# A minibinder for a Saprospiraceae malectin domain-containing protein

## The target surface

The binder covers a largely hydrophobic patch, formed mostly by loops and edged with charged residues, on a malectin domain-containing protein from a Saprospiraceae bacterium. All structures and effects described here are model-based predictions, and none has been tested experimentally.

Target: MTDNFQAEQVISTNPSIFRFNGGSFLTADELASTSEWPADLSAATERVIQRDQRIFFRFRWSVSGLLVPLLDDANQWHLQVFFEKMGGGEIDLGSYSIANLNFVQRSGHVYTHTMIFPPNAIDDGVYDVVAVIRFRDSRNRPGPIAAFAELGKITVYED

Starting binder: SNMIEQIVQFLRNWMASLNIDVEMTELPGEIILDVEVDPSVPEDVTERSFAMIGRTKKLMEALQ

Predicted structure:
């Protein structure tokens, strides 16, 4: 499965009108940040990571259909990741967990982005991990285009 | 058509999140969009929204 984003709202059941495709996965191995996209995002996501490793969080998505050229070229995509610690709640990852990308007013344009979390940014524990993409207007206001991916449980350990 | 209704529903939802109300009347060969902008909406947002509304109207008329 190369896509794991689910839309927050059904914009249209007709993909000629609007379709969102995309996925996200994470690794602790810098080499896994290559240009080749995994055939199975769940299998590609590292489930056990040492605390002193960096985490490479990769995104790839596109939107297509008749609605895409209607959208304002000043709009932006807002990306955010969340780590919710079992027994402790959501941790504060600050600006490492947020990115903004310019909208490309072309149906089928493929976006990519990599977030990098430095060593020790995430304490030892078990986390439910979620990635969110929201489409925002020129004044950073959210609209109805948004999607999320549940990456599942990630264990961070300390030797 | 069903496609036109889906497009106007998207437009309506998008504009509502910006405090802009859009109502459609569909006539043969013509799409009428009645727009009400909340006074709190900044002028630049209003201008860009009318540009989007215009593009959407032309698309819907082409689909008739």

The patch includes target I17, L67, L70, L71, F135 and I145, with D72, R139 and R141 at its rim. Two binder helices lie across it. Each mutant is made from, and compared with, the best binder so far, called the template.

## Helix 1 and the hydrophobic patch

The F10L, V45P mutant is predicted to bind the target far worse. Template F10 rests against target I11, L67, L71 and I145, and V45 against target R139, but the mutant cannot be placed with confidence. Leucine may underfill the patch and proline may distort helix 2; either could be responsible.

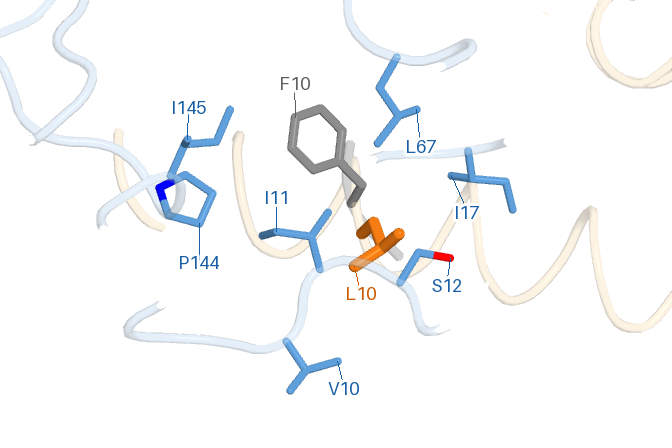
F10L laid onto the template's pose near target I11, L67 and I145, with the old side chain gray, the new one orange and target residues blue. Throughout, dashed lines are the polar contacts of just the one model drawn; some don't hold up in repeat predictions, and the text doesn't count them.

The model suggests that M3L leaves affinity much lower than before. Near the start of helix 1, leucine keeps methionine's contact with target I17 and adds L66, while binder F10 loses target I145 and binder W14 loses target G143. These modest shifts do not clearly explain the drop.

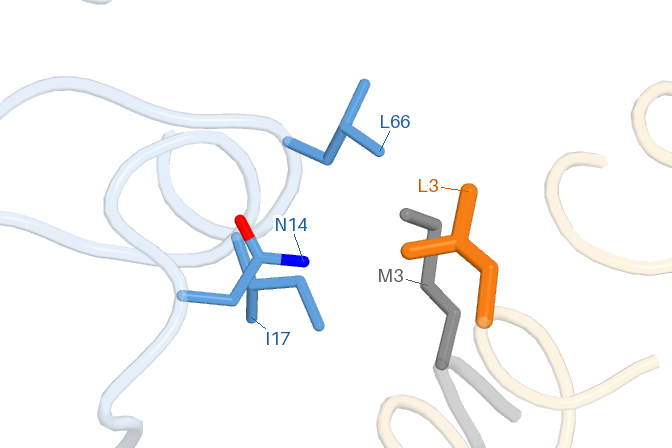
M3L beside target N14, I17 and L66.

## Helix 2 and the loop around target D72

Predicted affinity for the R48K mutant goes down sharply. Binder R48 lies against target D72 and forms a salt bridge with it, whereas the lysine mutant has no reliable docking position. Charge alone seems insufficient: arginine's reach and broad, hydrogen-bonding guanidinium group probably matter too.

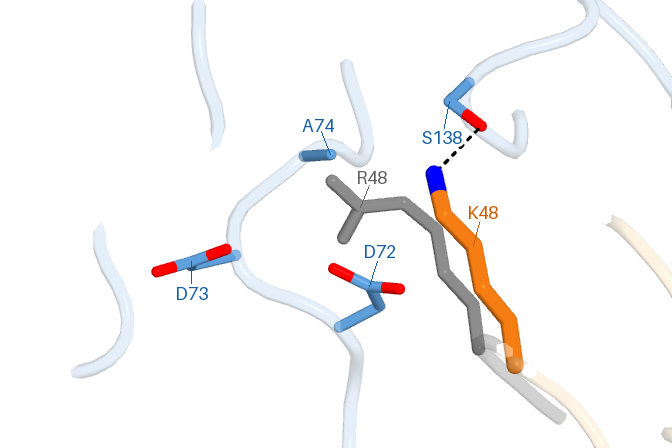
R48K beside target D72, D73 and A74.

With S17A and T56F, the binder is expected to hold the target better. In helix 1, serine only grazes target P142 and G143, while alanine settles against P144. In helix 2, threonine meets only target L70, while phenylalanine spans L67, L70 and L71. Both mutations plausibly bury more nonpolar surface, though their contributions cannot be separated.

Binder Q6 also moves its hydrogen bond from target S12 to N14, binder F10 gains target F18, and binder R48 gains target A74. The I145 and G143 contacts lost with M3L disappear here too, so they seem dispensable. This mutant becomes the template.

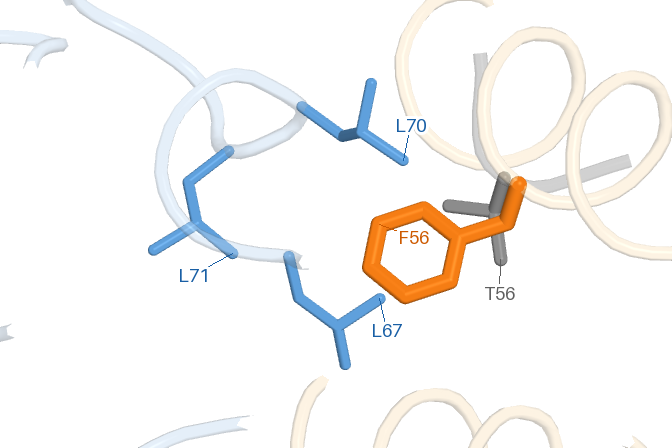
T56F beside target L67, L70 and L71.

According to the model, R48H leaves affinity far below the template's. Histidine still touches and hydrogen-bonds to target D72, but arginine's salt bridges to target D72 and D73 are gone. Helix 1 contacts also shift, with binder W14 leaving target F135 and I145. A short, mostly neutral ring appears to be a poor substitute at this acidic site.

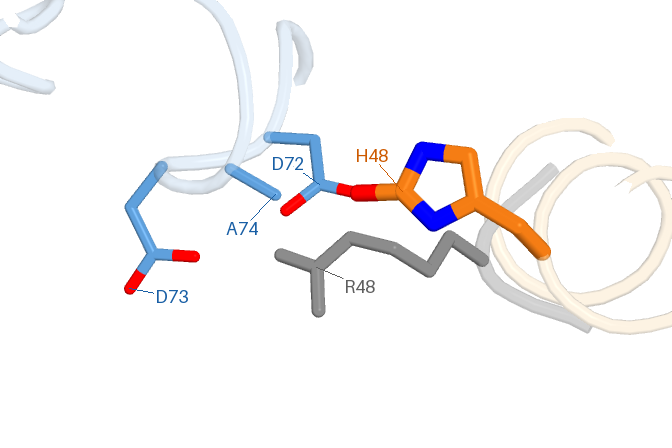
R48H beside target D72, D73 and A74.

Predicted affinity for the F10V, R55E mutant falls steeply, and no dependable pose emerges. Valine has much less bulk to offer target I11, F18, L67 and L71 than F10 does. Glutamate cannot donate the hydrogen bond that binder R55 makes to the backbone of target L70. Either loss could account for the result.

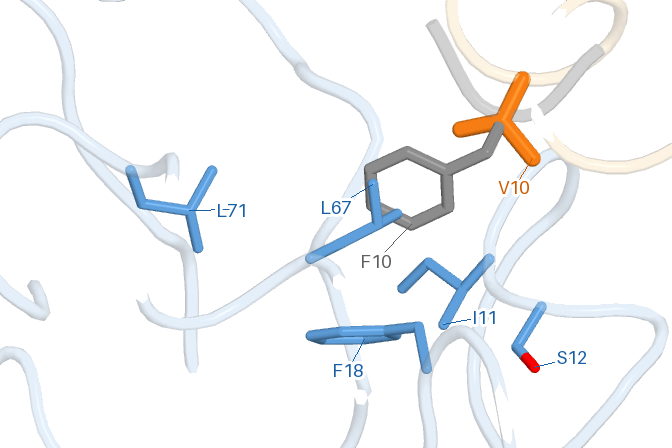
F10V beside target I11, F18, L67 and L71.

## The rim around target R139

The N13H, D44I mutant is computed to bind worse. In helix 1, asparagine hardly reaches target V10 and I11; histidine sits against both and hydrogen-bonds to target E8 and the P144 backbone. In helix 2, isoleucine gives up aspartate's salt bridge and merely brushes target R139. Binder P42 also loses target R139, and binder L59 loses target L66. The missing charge pair may outweigh histidine's gains, but neither mutation is tested alone.

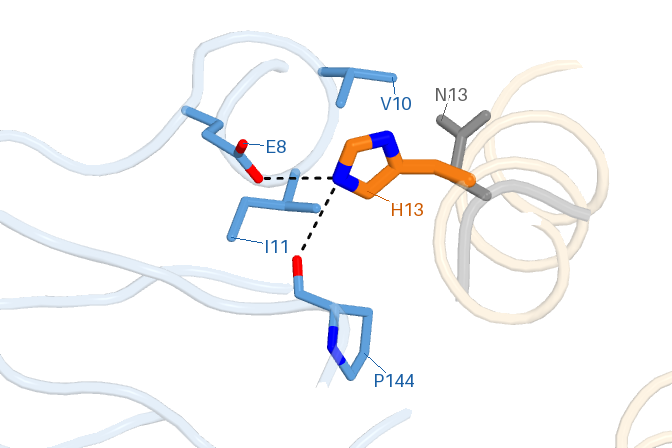
N13H beside target E8, V10, I11 and P144.

The model puts affinity much lower after D44Y. Tyrosine lies against target R139 but cannot replace the salt bridge. Binder P42 again loses that arginine, and binder R48 no longer packs against target D72 and A74. Together with the previous mutant, this suggests that a small acidic side chain helps seat this end of helix 2.

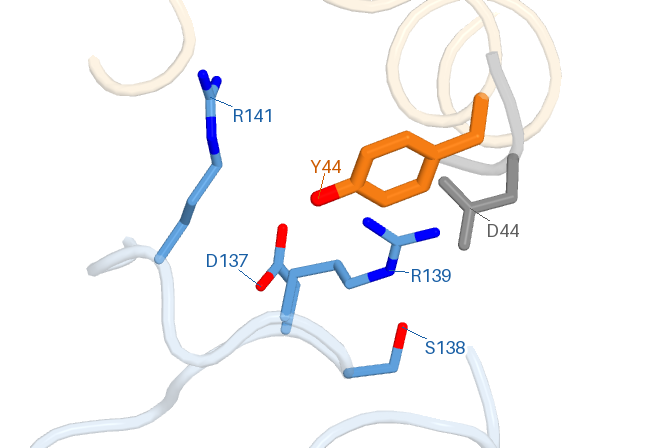
D44Y beside target D137, R139 and R141.

Predicted affinity drops a long way for the P42E, T46L mutant. Proline, in the loop before helix 2, leans on target R139, and glutamate in its place forms salt bridges with target R139 and R141. Binder position 46 makes no lasting target contact either way. The contacts do not explain the loss, though removing proline may loosen the loop.

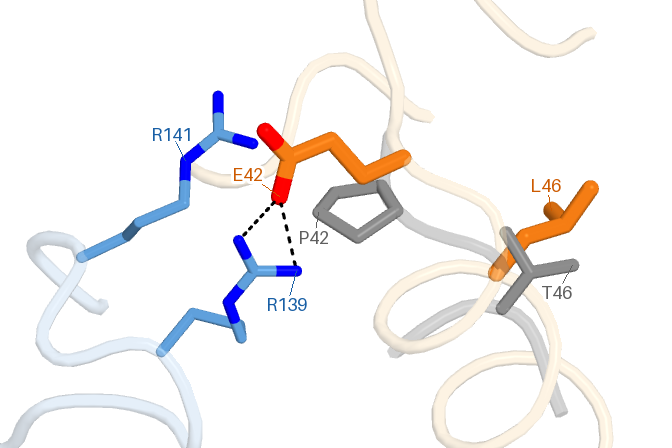
P42E and T46L, with target R139 and R141.

## The hydrophobic patch and its edges

The I7T mutant is expected to bind far more weakly. Isoleucine in helix 1 sits against target L67, while threonine only skims target I17 and L67. The smaller, polar side chain probably leaves this greasy spot poorly covered.

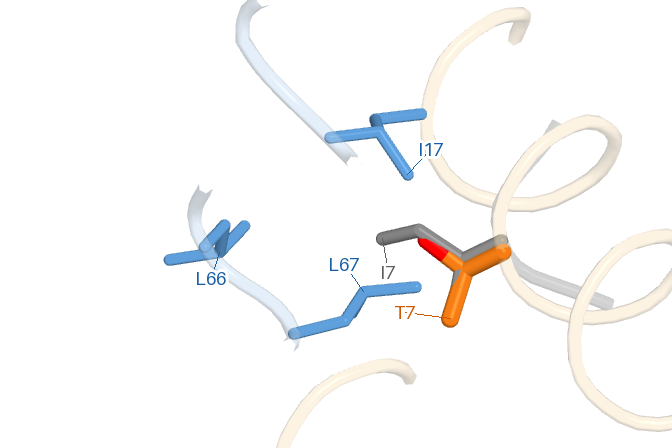
I7T beside target I17, L66 and L67.

The model suggests that F10K with D44N leaves affinity far lower, with no credible pose. Lysine brings a charge to where binder F10 meets the target's hydrophobic residues, and asparagine removes the charge that pairs with target R139. Both are plausible causes.

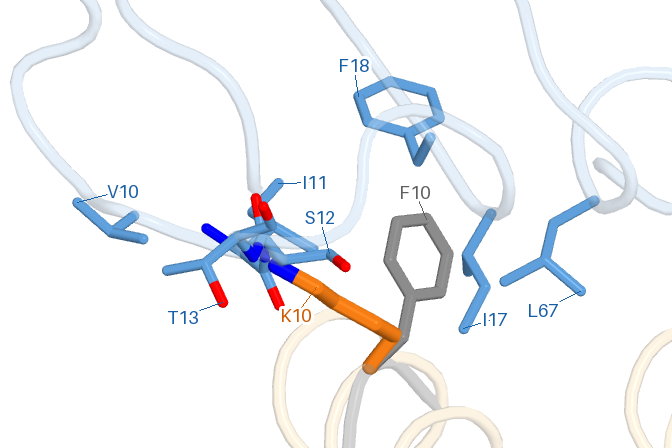
F10K laid onto the template's pose near target I11, I17, F18 and L67.

Predicted affinity for the N19P, R55H mutant goes down heavily, and its placement is uncertain. Binder N19, in the loop after helix 1, has only a glancing contact with target R141, but proline could strain that turn. Histidine may be too short to reproduce binder R55's packing and backbone hydrogen bond at target L70. The two effects cannot be told apart.

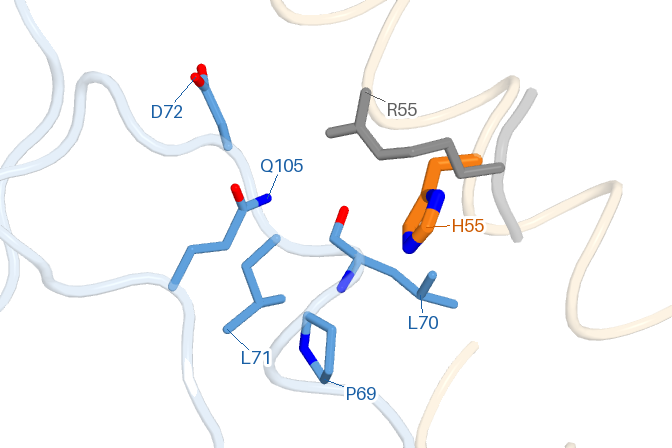
R55H laid onto the template's pose near target P69, L70, L71 and D72.

The W14Y mutant is predicted to bind the target better. Tryptophan in helix 1 contacts target L71, F135, P144 and I145. Tyrosine keeps L71 and P144 and adds a hydrogen bond to target N75, while binder F56 loses target L71. At this partly polar site, the new bond apparently outweighs the reduced packing. The mutant becomes the template.

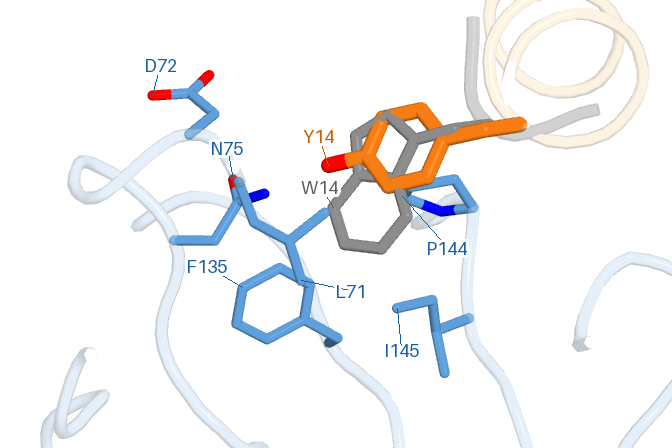
W14Y beside target L71, N75, F135, P144 and I145.

## Along the two helices

In the model, R12K leaves affinity about where it was. Neither side chain at this helix 1 position keeps contact with the target, and the charge is conserved, which probably explains the indifference. The template is unchanged.

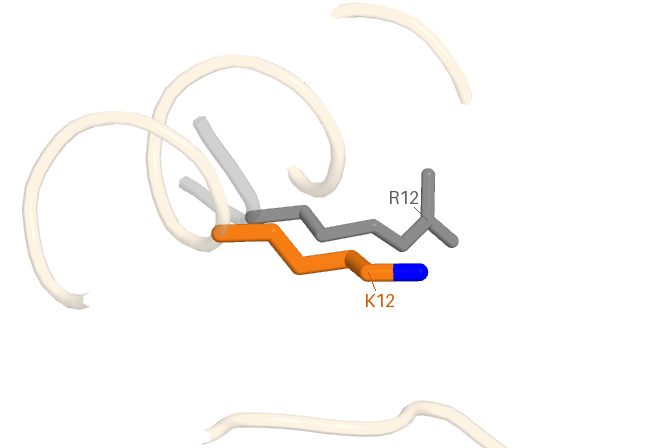
R12K, with no target residue close enough to draw.

Predicted affinity for the T46V, F50K mutant stays roughly the same. Neither helix 2 position engages the target consistently, before or after, so even swapping an aromatic ring for a charge seems to matter little. These mutations are not carried forward.

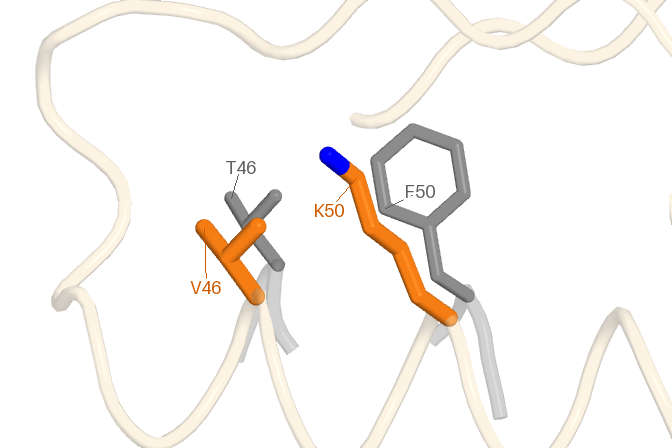
T46V and F50K, with no target residue close enough to draw.

The R48W, F56Q mutant is computed to bind far worse and has no trustworthy pose. Binder R48 touches target A74 and pairs with D72, despite the like charge of target R141 nearby, and tryptophan cannot form that salt bridge. Glutamine puts a polar group where binder F56 covers target L67 and L70. The result fits the other position 48 mutants, but either mutation could contribute.

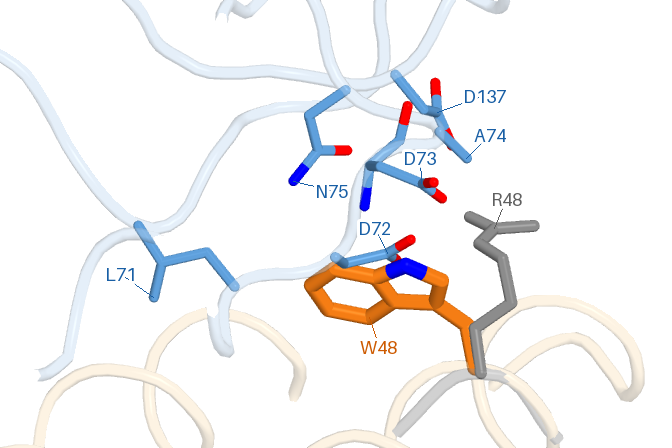
R48W laid onto the template's pose near target D72, D73, A74 and N75.

## The whole complex

The best design carries W14Y, S17A and T56F. Its modelled interface is confident, and it is predicted to bind far better than the starting binder.

Final binder: SNMIEQIVQFLRNYMAALNIDVEMTELPGEIILDVEVDPSVPEDVTERSFAMIGRFKKLMEALQ

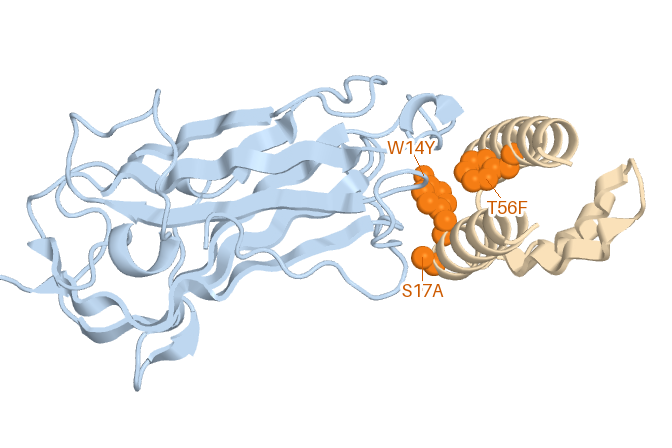
The final complex, with the target pale blue, the binder pale orange and side chains that differ from the start as orange spheres.

## What the target wants

The predictions favor substantial nonpolar side chains over target I17, F18, L67, L70 and L71, supplied by binder M3, I7, F10, M52, F56 and L59. Beside this patch, they favor tyrosine at binder position 14, where it can both pack and hydrogen-bond to target N75. Alanine at binder position 17 fits against target P144, though its benefit is seen only together with F56.

At the rim, they favor binder R48 opposite target D72 and binder D44 opposite target R139. Binder R55, which hydrogen-bonds to the target L70 backbone, and binder P42 also look worth keeping, although each is changed only alongside another mutation. Binder positions 12, 46 and 50 tolerate lysine, valine and lysine respectively.

The predictions argue against shrinking the hydrophobic side chains, making them polar, or removing the rim's charge pairs. Even conservative swaps such as M3L and R48K can carry a large predicted cost, and extra contacts do not guarantee a gain.